# Mutating a minibinder against a nitrous oxide reduction protein

The target is a nitrous oxide reduction protein from Bacillaceae, or possibly one domain of it.

Target sequence: MRKILVYFIGIIILSGCAGTQSFEPVEINPEIDVCEICNMSIAHENYATEIISSEGDVFKFDDIGCMVEFLEKDKSLAKDKVAKQFVRDSETGEWLELKDAFHAFHPEFWTPMANGIVTFKDQERAESYMKEQGKGELYNYERFLKHQWSWKQ

Starting binder: GLSPRERQREEYAEKNAPKHPRIYRYIRIYTRKSRRYFRIARKTSNPIVRRIALTLARIYEKLVELLIALV

The predicted pose of the binder on its target:
């Protein structure tokens, strides 16, 4: 009876682990990964972004602006099929969800696709960046959603 | 006239254009297909569909490995 119980416990644990789907960011390989919208190599990993669809498809971008442009212009993925949008802290490279990110915006801030939106894990670091640069506007997620993209002119 | 922003994007594109754009495109396409077939195999209760889906998933996975070897 004890041996049967051990086998049942082992089976349950293995089944539970195998059955869970996770929407986690996928590692960027700069040697082969290209942006879904601009088709450039993703050479600056700390600016990379990702969309994970509700079906588990992964879409990779070299810039936060390319991620937004993809959802607005590219019909490959409907907005209601987006499960997660991931961005990276530009200084540490840490992945975080777009909705939890803070940004420093100025058209002169260097970013791979010249969108001027630099992303940070927390507000204090975004503010420090702007103080160091002497310019910019702080974005939280709600302000980010209202950003006027230059490609929408 | 290009704006300063458009000029930066063009300069960036010249430096970062992929060396193998067609190969990289197929790597992306086949990777997505492989992942989709693995998901079908995990979700289906039909053992015939599961076997076919696993086979297709592994074929696309092997194609990706071959394409990466060309880069």

Every structure and every effect on binding here is computed by a prediction model, not measured.

Step 1. We begin with P18M/R28F. The binder's loop residue Pro18 rests on target Val34 and Met40, and Arg28, in helix 2, forms a salt bridge with target Glu36. The pair is predicted to be damaging. No reliable bound structure emerges, so contacts cannot tell us why.

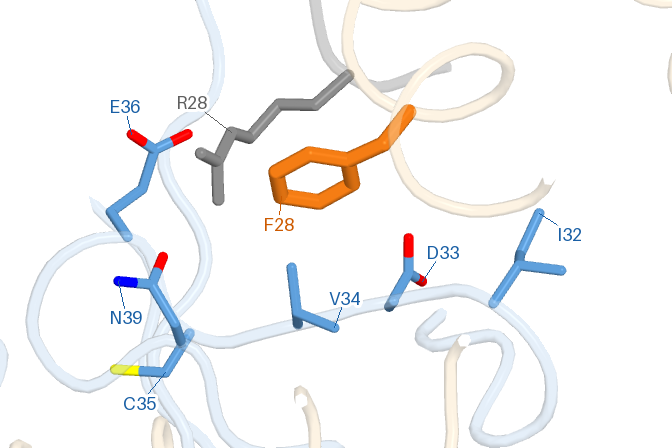
R28F overlaid on the earlier pose near target Val34 and Glu36, with the old side chain gray, the new orange and target residues blue. In every panel, a dashed line is a polar contact in that particular model; some don't hold up in repeat predictions, and the text doesn't count them.

Step 2. Still from the starting design, we try P18K/R35E, changing the same proline and helix 2's Arg35, which only grazes target Val26 and Val58. Predicted affinity decreases. The model cannot place this variant with confidence, and neither mutation can be singled out.

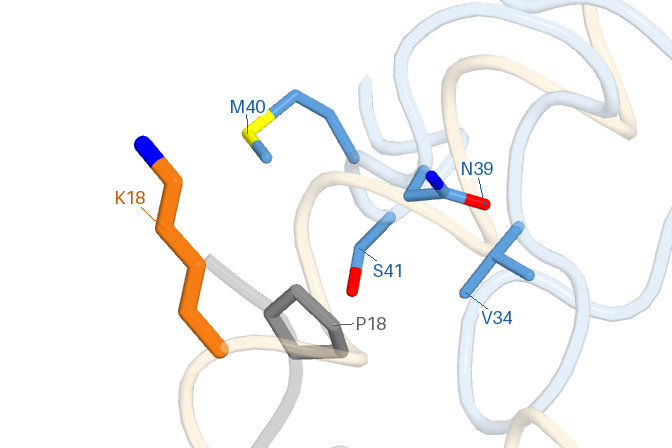
P18K overlaid on the earlier pose, near target Val34 and Met40.

Step 3. Next is A17R/K43R. Ala17, in the loop, brushes target Met40, while Lys43, in helix 2, has no consistent partner. The result is a large predicted gain and a new baseline. Arg17 still just brushes Met40, and Arg43 skims target Gln21 and Glu55, contacts too light to explain the gain.

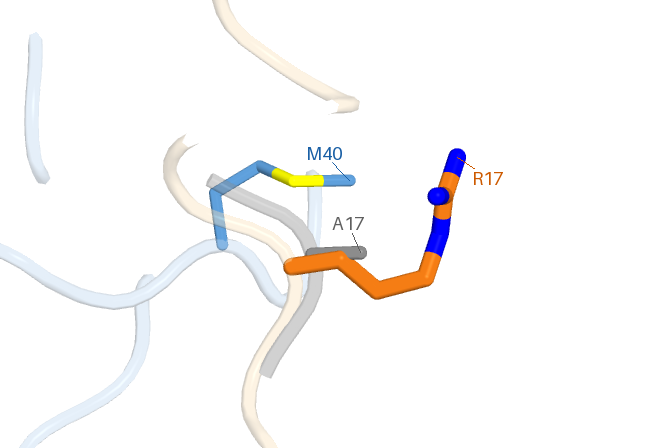
A17R beside target Met40.

Step 4. R28Y/R39H replaces two helix 2 arginines. Arg28 pairs with target Glu36, while Arg39 pairs with target Asp57 and hydrogen-bonds to the Glu55 backbone. Predicted affinity decreases sharply. There is no dependable pose, but removing positive charges opposite acidic residues is a plausible cause.

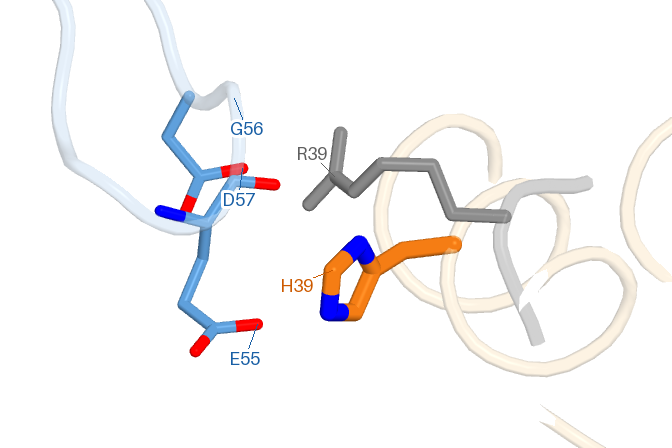
R39H overlaid on the earlier pose, near target Glu55, Gly56 and Asp57.

Step 5. In Q8L/P18L, leucine replaces both the loop proline and helix 1's Gln8, which touches target Trp110 and Ala114 and hydrogen-bonds to the Thr111 backbone. We get a large predicted loss, with uncertain placement. Leucine offers neither glutamine's hydrogen bond nor proline's rigidity, and either could matter.

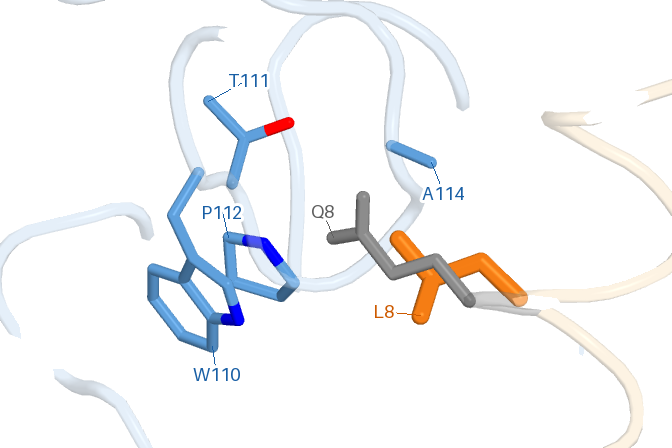
Q8L beside target Trp110, Thr111 and Ala114.

Step 6. A13D/P18M alters two binder residues lying against target Met40, one in helix 1 and one in the loop. This is predicted to be very damaging. No convincing complex forms, though a carboxylate beside nonpolar methionine may be part of the trouble.

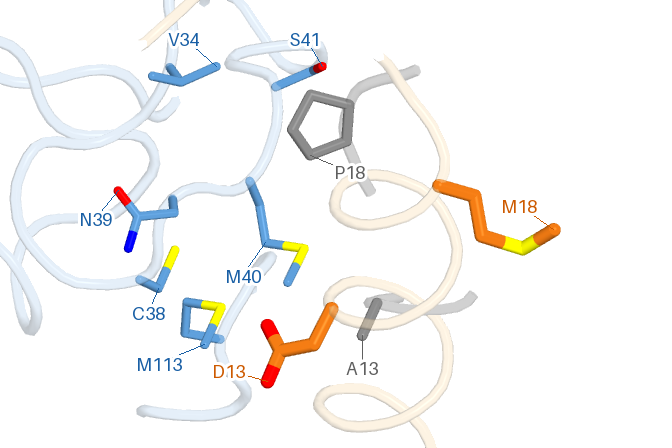
A13D/P18M overlaid on the earlier pose, near target Val34, Met40 and Met113.

Step 7. Now consider Y12R/R17L. Helix 1's Tyr12 nestles among target Met40, His44, Trp110, Pro112 and Met113, whereas binder Arg17 hardly reaches Met40. The predicted loss is large. The pose is unresolved, but that mostly nonpolar pocket probably suits a charged side chain poorly.

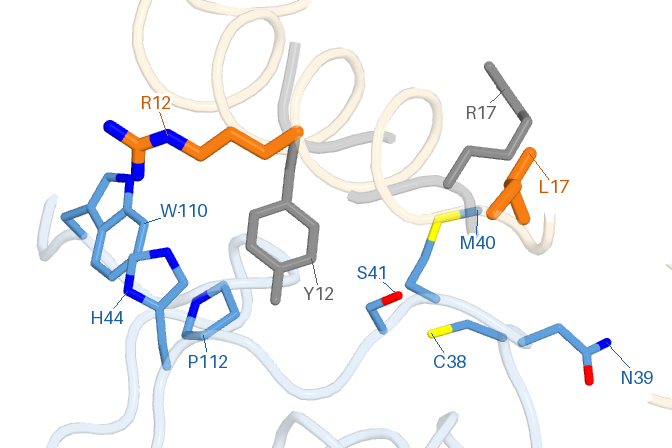
Y12R/R17L overlaid on the earlier pose, near target Met40, His44 and Trp110.

Step 8. R28Y/R39L returns to the arginines paired with target Glu36 and Asp57. Predicted affinity decreases steeply. Tyr28 hydrogen-bonds to Glu36 and Leu39 touches target Gly56, but both salt bridges vanish, and binder Arg32 switches its own from Glu36 to Asp57. Neutral contacts seem poor substitutes here.

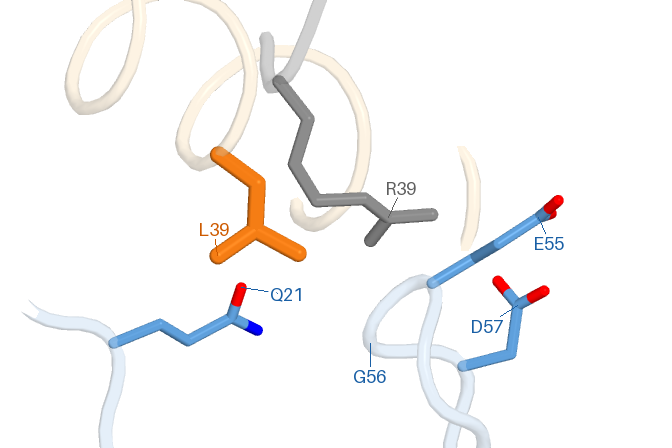
R39L beside target Glu55, Gly56 and Asp57.

Step 9. Y24L/R28K also lies in helix 2. Tyr24 covers target Ile32 and Val34 and hydrogen-bonds to the Glu31 backbone, while Arg28 pairs with target Glu36. The change is predicted to be strongly advantageous and becomes the baseline. Leu24 keeps the packing without the hydrogen bond, Lys28 keeps the salt bridge, and binder Arg17 settles onto target Met40. Smaller side chains with suitable chemistry may fit better, though we cannot divide the credit.

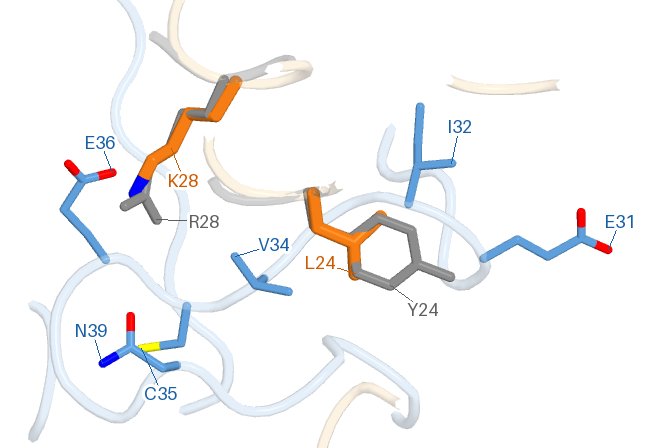
Y24L/R28K beside target Glu31, Ile32, Val34 and Glu36.

Step 10. R9E/Y12D changes the pocket tyrosine and its helix 1 neighbor Arg9, which lies on target Met113 and hydrogen-bonds to its backbone. A large predicted loss follows, without a trustworthy pose. Carboxylates can neither donate that bond nor supply nonpolar packing, which may account for it.

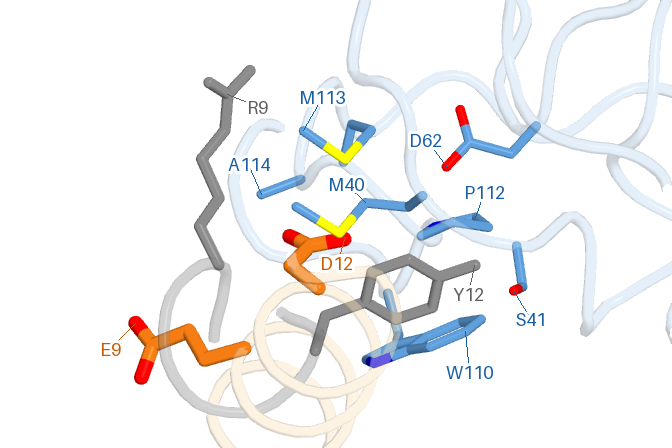
R9E/Y12D overlaid on the earlier pose, near target Met40, Trp110 and Met113.

Step 11. With Q8M/R39D, we change Gln8, bonded to the target's Thr111 backbone, and Arg39, which engages target Asp57 and the Glu55 and Gly56 backbones. This is predicted to be damaging. Met8 keeps glutamine's packing but not its hydrogen bond, and Asp39 scarcely reaches the target. The missing polar links are the likely cost.

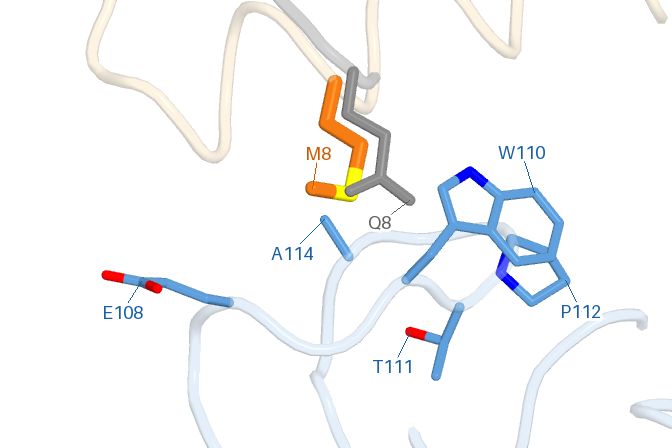
Q8M beside target Trp110, Thr111 and Ala114.

Step 12. R9Y/K28H puts rings where Arg9 meets target Met113 and Lys28 meets target Glu36. Predicted affinity decreases greatly. Tyr9 still touches Met113 but loses the backbone bond, while His28 leaves Glu36 for target Asp33 and the Val34 backbone. The new contacts apparently fail to repay those lost.

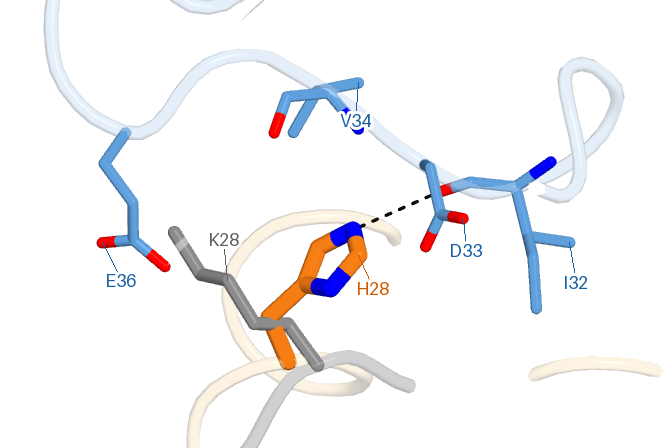
K28H beside target Asp33, Val34 and Glu36.

Step 13. K28E/R36K changes the helix 2 residues that form salt bridges with target Glu36 and Asp57, respectively. The outcome is a predicted loss. Glu28 brings negative charge close to Glu36, and Lys36 makes no lasting contact. Both repulsion and lysine's shorter reach may contribute.

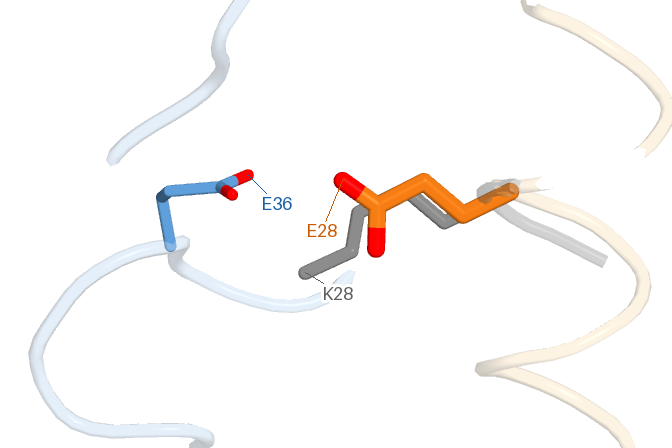
K28E beside target Glu36.

Step 14. Q8I/P18T revisits Gln8, by target Trp110, Thr111 and Ala114, and Pro18, on target Val34 and Met40. It is predicted to be highly damaging. Ile8 retains only Ala114, Thr18 merely skims target Asn39 and Ser41, and binder Arg17 comes off Met40. Proline may help hold the loop against this surface.

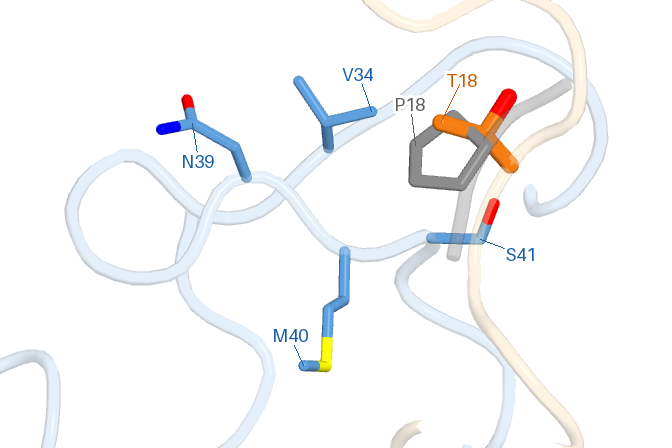
P18T beside target Val34, Asn39, Met40 and Ser41.

Step 15. Q8N/L24H shortens that same glutamine and replaces Leu24, which sits on target Ile32 and Val34. Predicted affinity decreases. Asn8 only grazes target Ala114, while His24 keeps the packing and bonds to the Ile32 backbone. Binder Tyr12 gains hydrogen bonds to target Ser41 and Asp62 but loses Trp110. Added bonds seemingly do not offset the looser fit around Trp110 and Thr111.

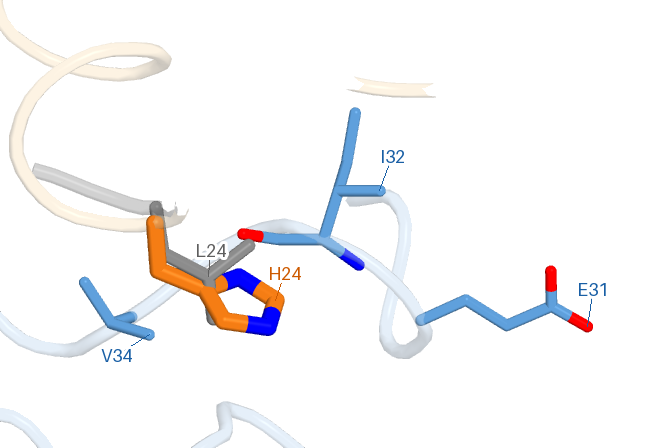
L24H beside target Glu31, Ile32 and Val34.

Step 16. Y12M/R32K alters the pocket tyrosine and helix 2's Arg32, which on the target pairs with Glu36, touches Asp57 and Phe59, and bonds to the Val58 backbone. We see a predicted loss. Met12 keeps only target His44 and Pro112, and Lys32 only the salt bridge, suggesting that hydrophobicity and charge alone are not enough.

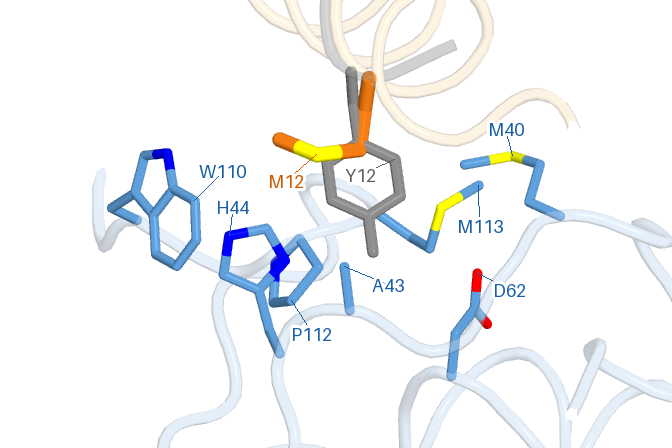
Y12M among target Met40, His44, Trp110 and Pro112.

Step 17. Y12F/R39K removes the pocket tyrosine's hydroxyl and exchanges Arg39, a partner of target Asp57, for lysine. The predicted loss is large. Phe12 trades target Trp110 for Asp62, and Lys39 moves its salt bridge to target Glu55. Even conservative mutations change partners, and either shift could be responsible.

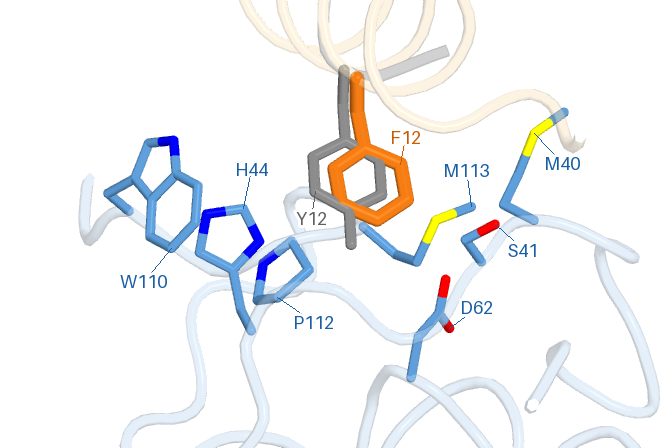
Y12F among target Met40, His44, Asp62 and Trp110.

Step 18. P18F/R36Y places aromatics at Pro18, over target Val34 and Met40, and Arg36, paired with target Asp57. This is predicted to be severely damaging. With no credible pose, an altered loop and a lost charge remain only possible explanations.

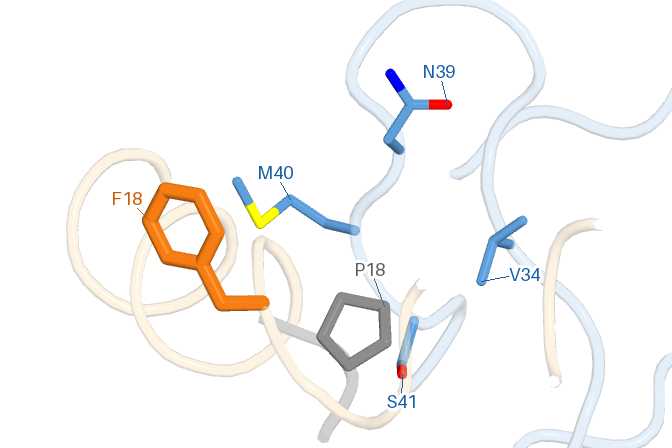
P18F overlaid on the earlier pose, near target Val34 and Met40.

Step 19. Y12I/L24N replaces the pocket tyrosine and the leucine on target Ile32 and Val34. Predicted affinity decreases sharply. Asn24 keeps both neighbors, but Ile12 reaches only target Trp110 and Pro112. Binder Arg5 also loses its bond to target Ser150, and Arg17 its hold on target Met40. An underfilled pocket and an amide on a nonpolar patch probably both contribute.

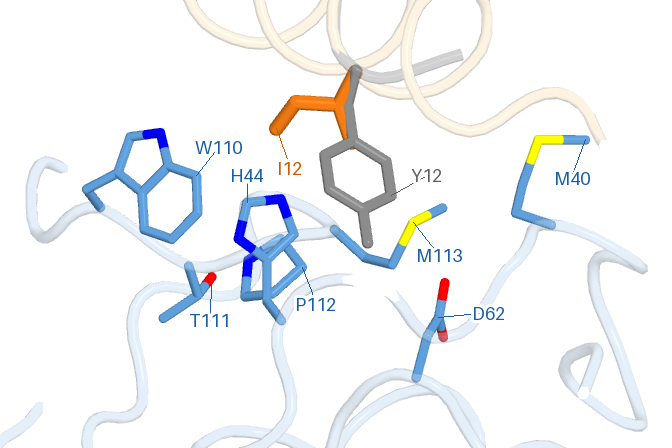
Y12I among target Met40, His44, Trp110 and Pro112.

The best design overall is the baseline from step 9, carrying A17R/Y24L/R28K/K43R. It shows a large predicted gain over the start, with a confidently modelled interface.

Final binder: GLSPRERQREEYAEKNRPKHPRILRYIKIYTRKSRRYFRIARRTSNPIVRRIALTLARIYEKLVELLIALV

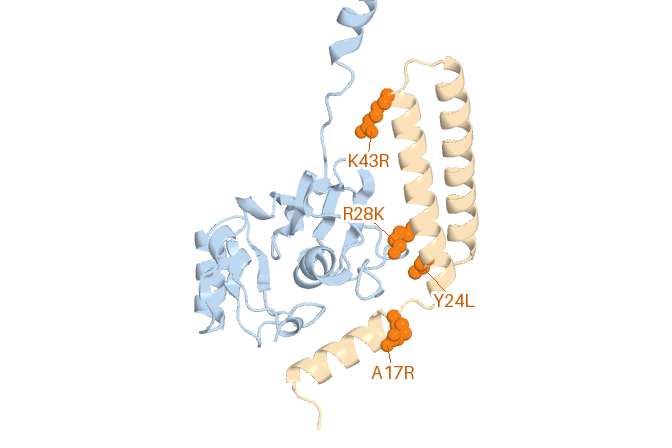
The final complex, with the target pale blue, the binder pale orange and the mutated side chains as orange spheres.

So what does this target want? In the binder's helix 1, the predictions favor tyrosine at position 12, filling the pocket of target Met40, His44, Trp110, Pro112 and Met113. Around it they favor long hydrogen-bond donors, Arg5, Gln8 and Arg9, that reach the target backbone. Pro18 in the loop and leucine at position 24 cover the nonpolar surface of target Ile32, Val34 and Met40, alongside the binder's untested Ile27 and Ile68.

Along helix 2, the predictions favor positive charge facing target Glu36 and Asp57: lysine serves at position 28, with arginine retained at 32, 36 and 39. Arginines at 17 and 43 are jointly favored, for unclear reasons. The predictions argue against neutral or acidic replacements at the salt bridges, against charge at 12 or 13, and against replacing Gln8, Tyr12 or Pro18. Because every step changes two residues, each preference at a single position remains an inference.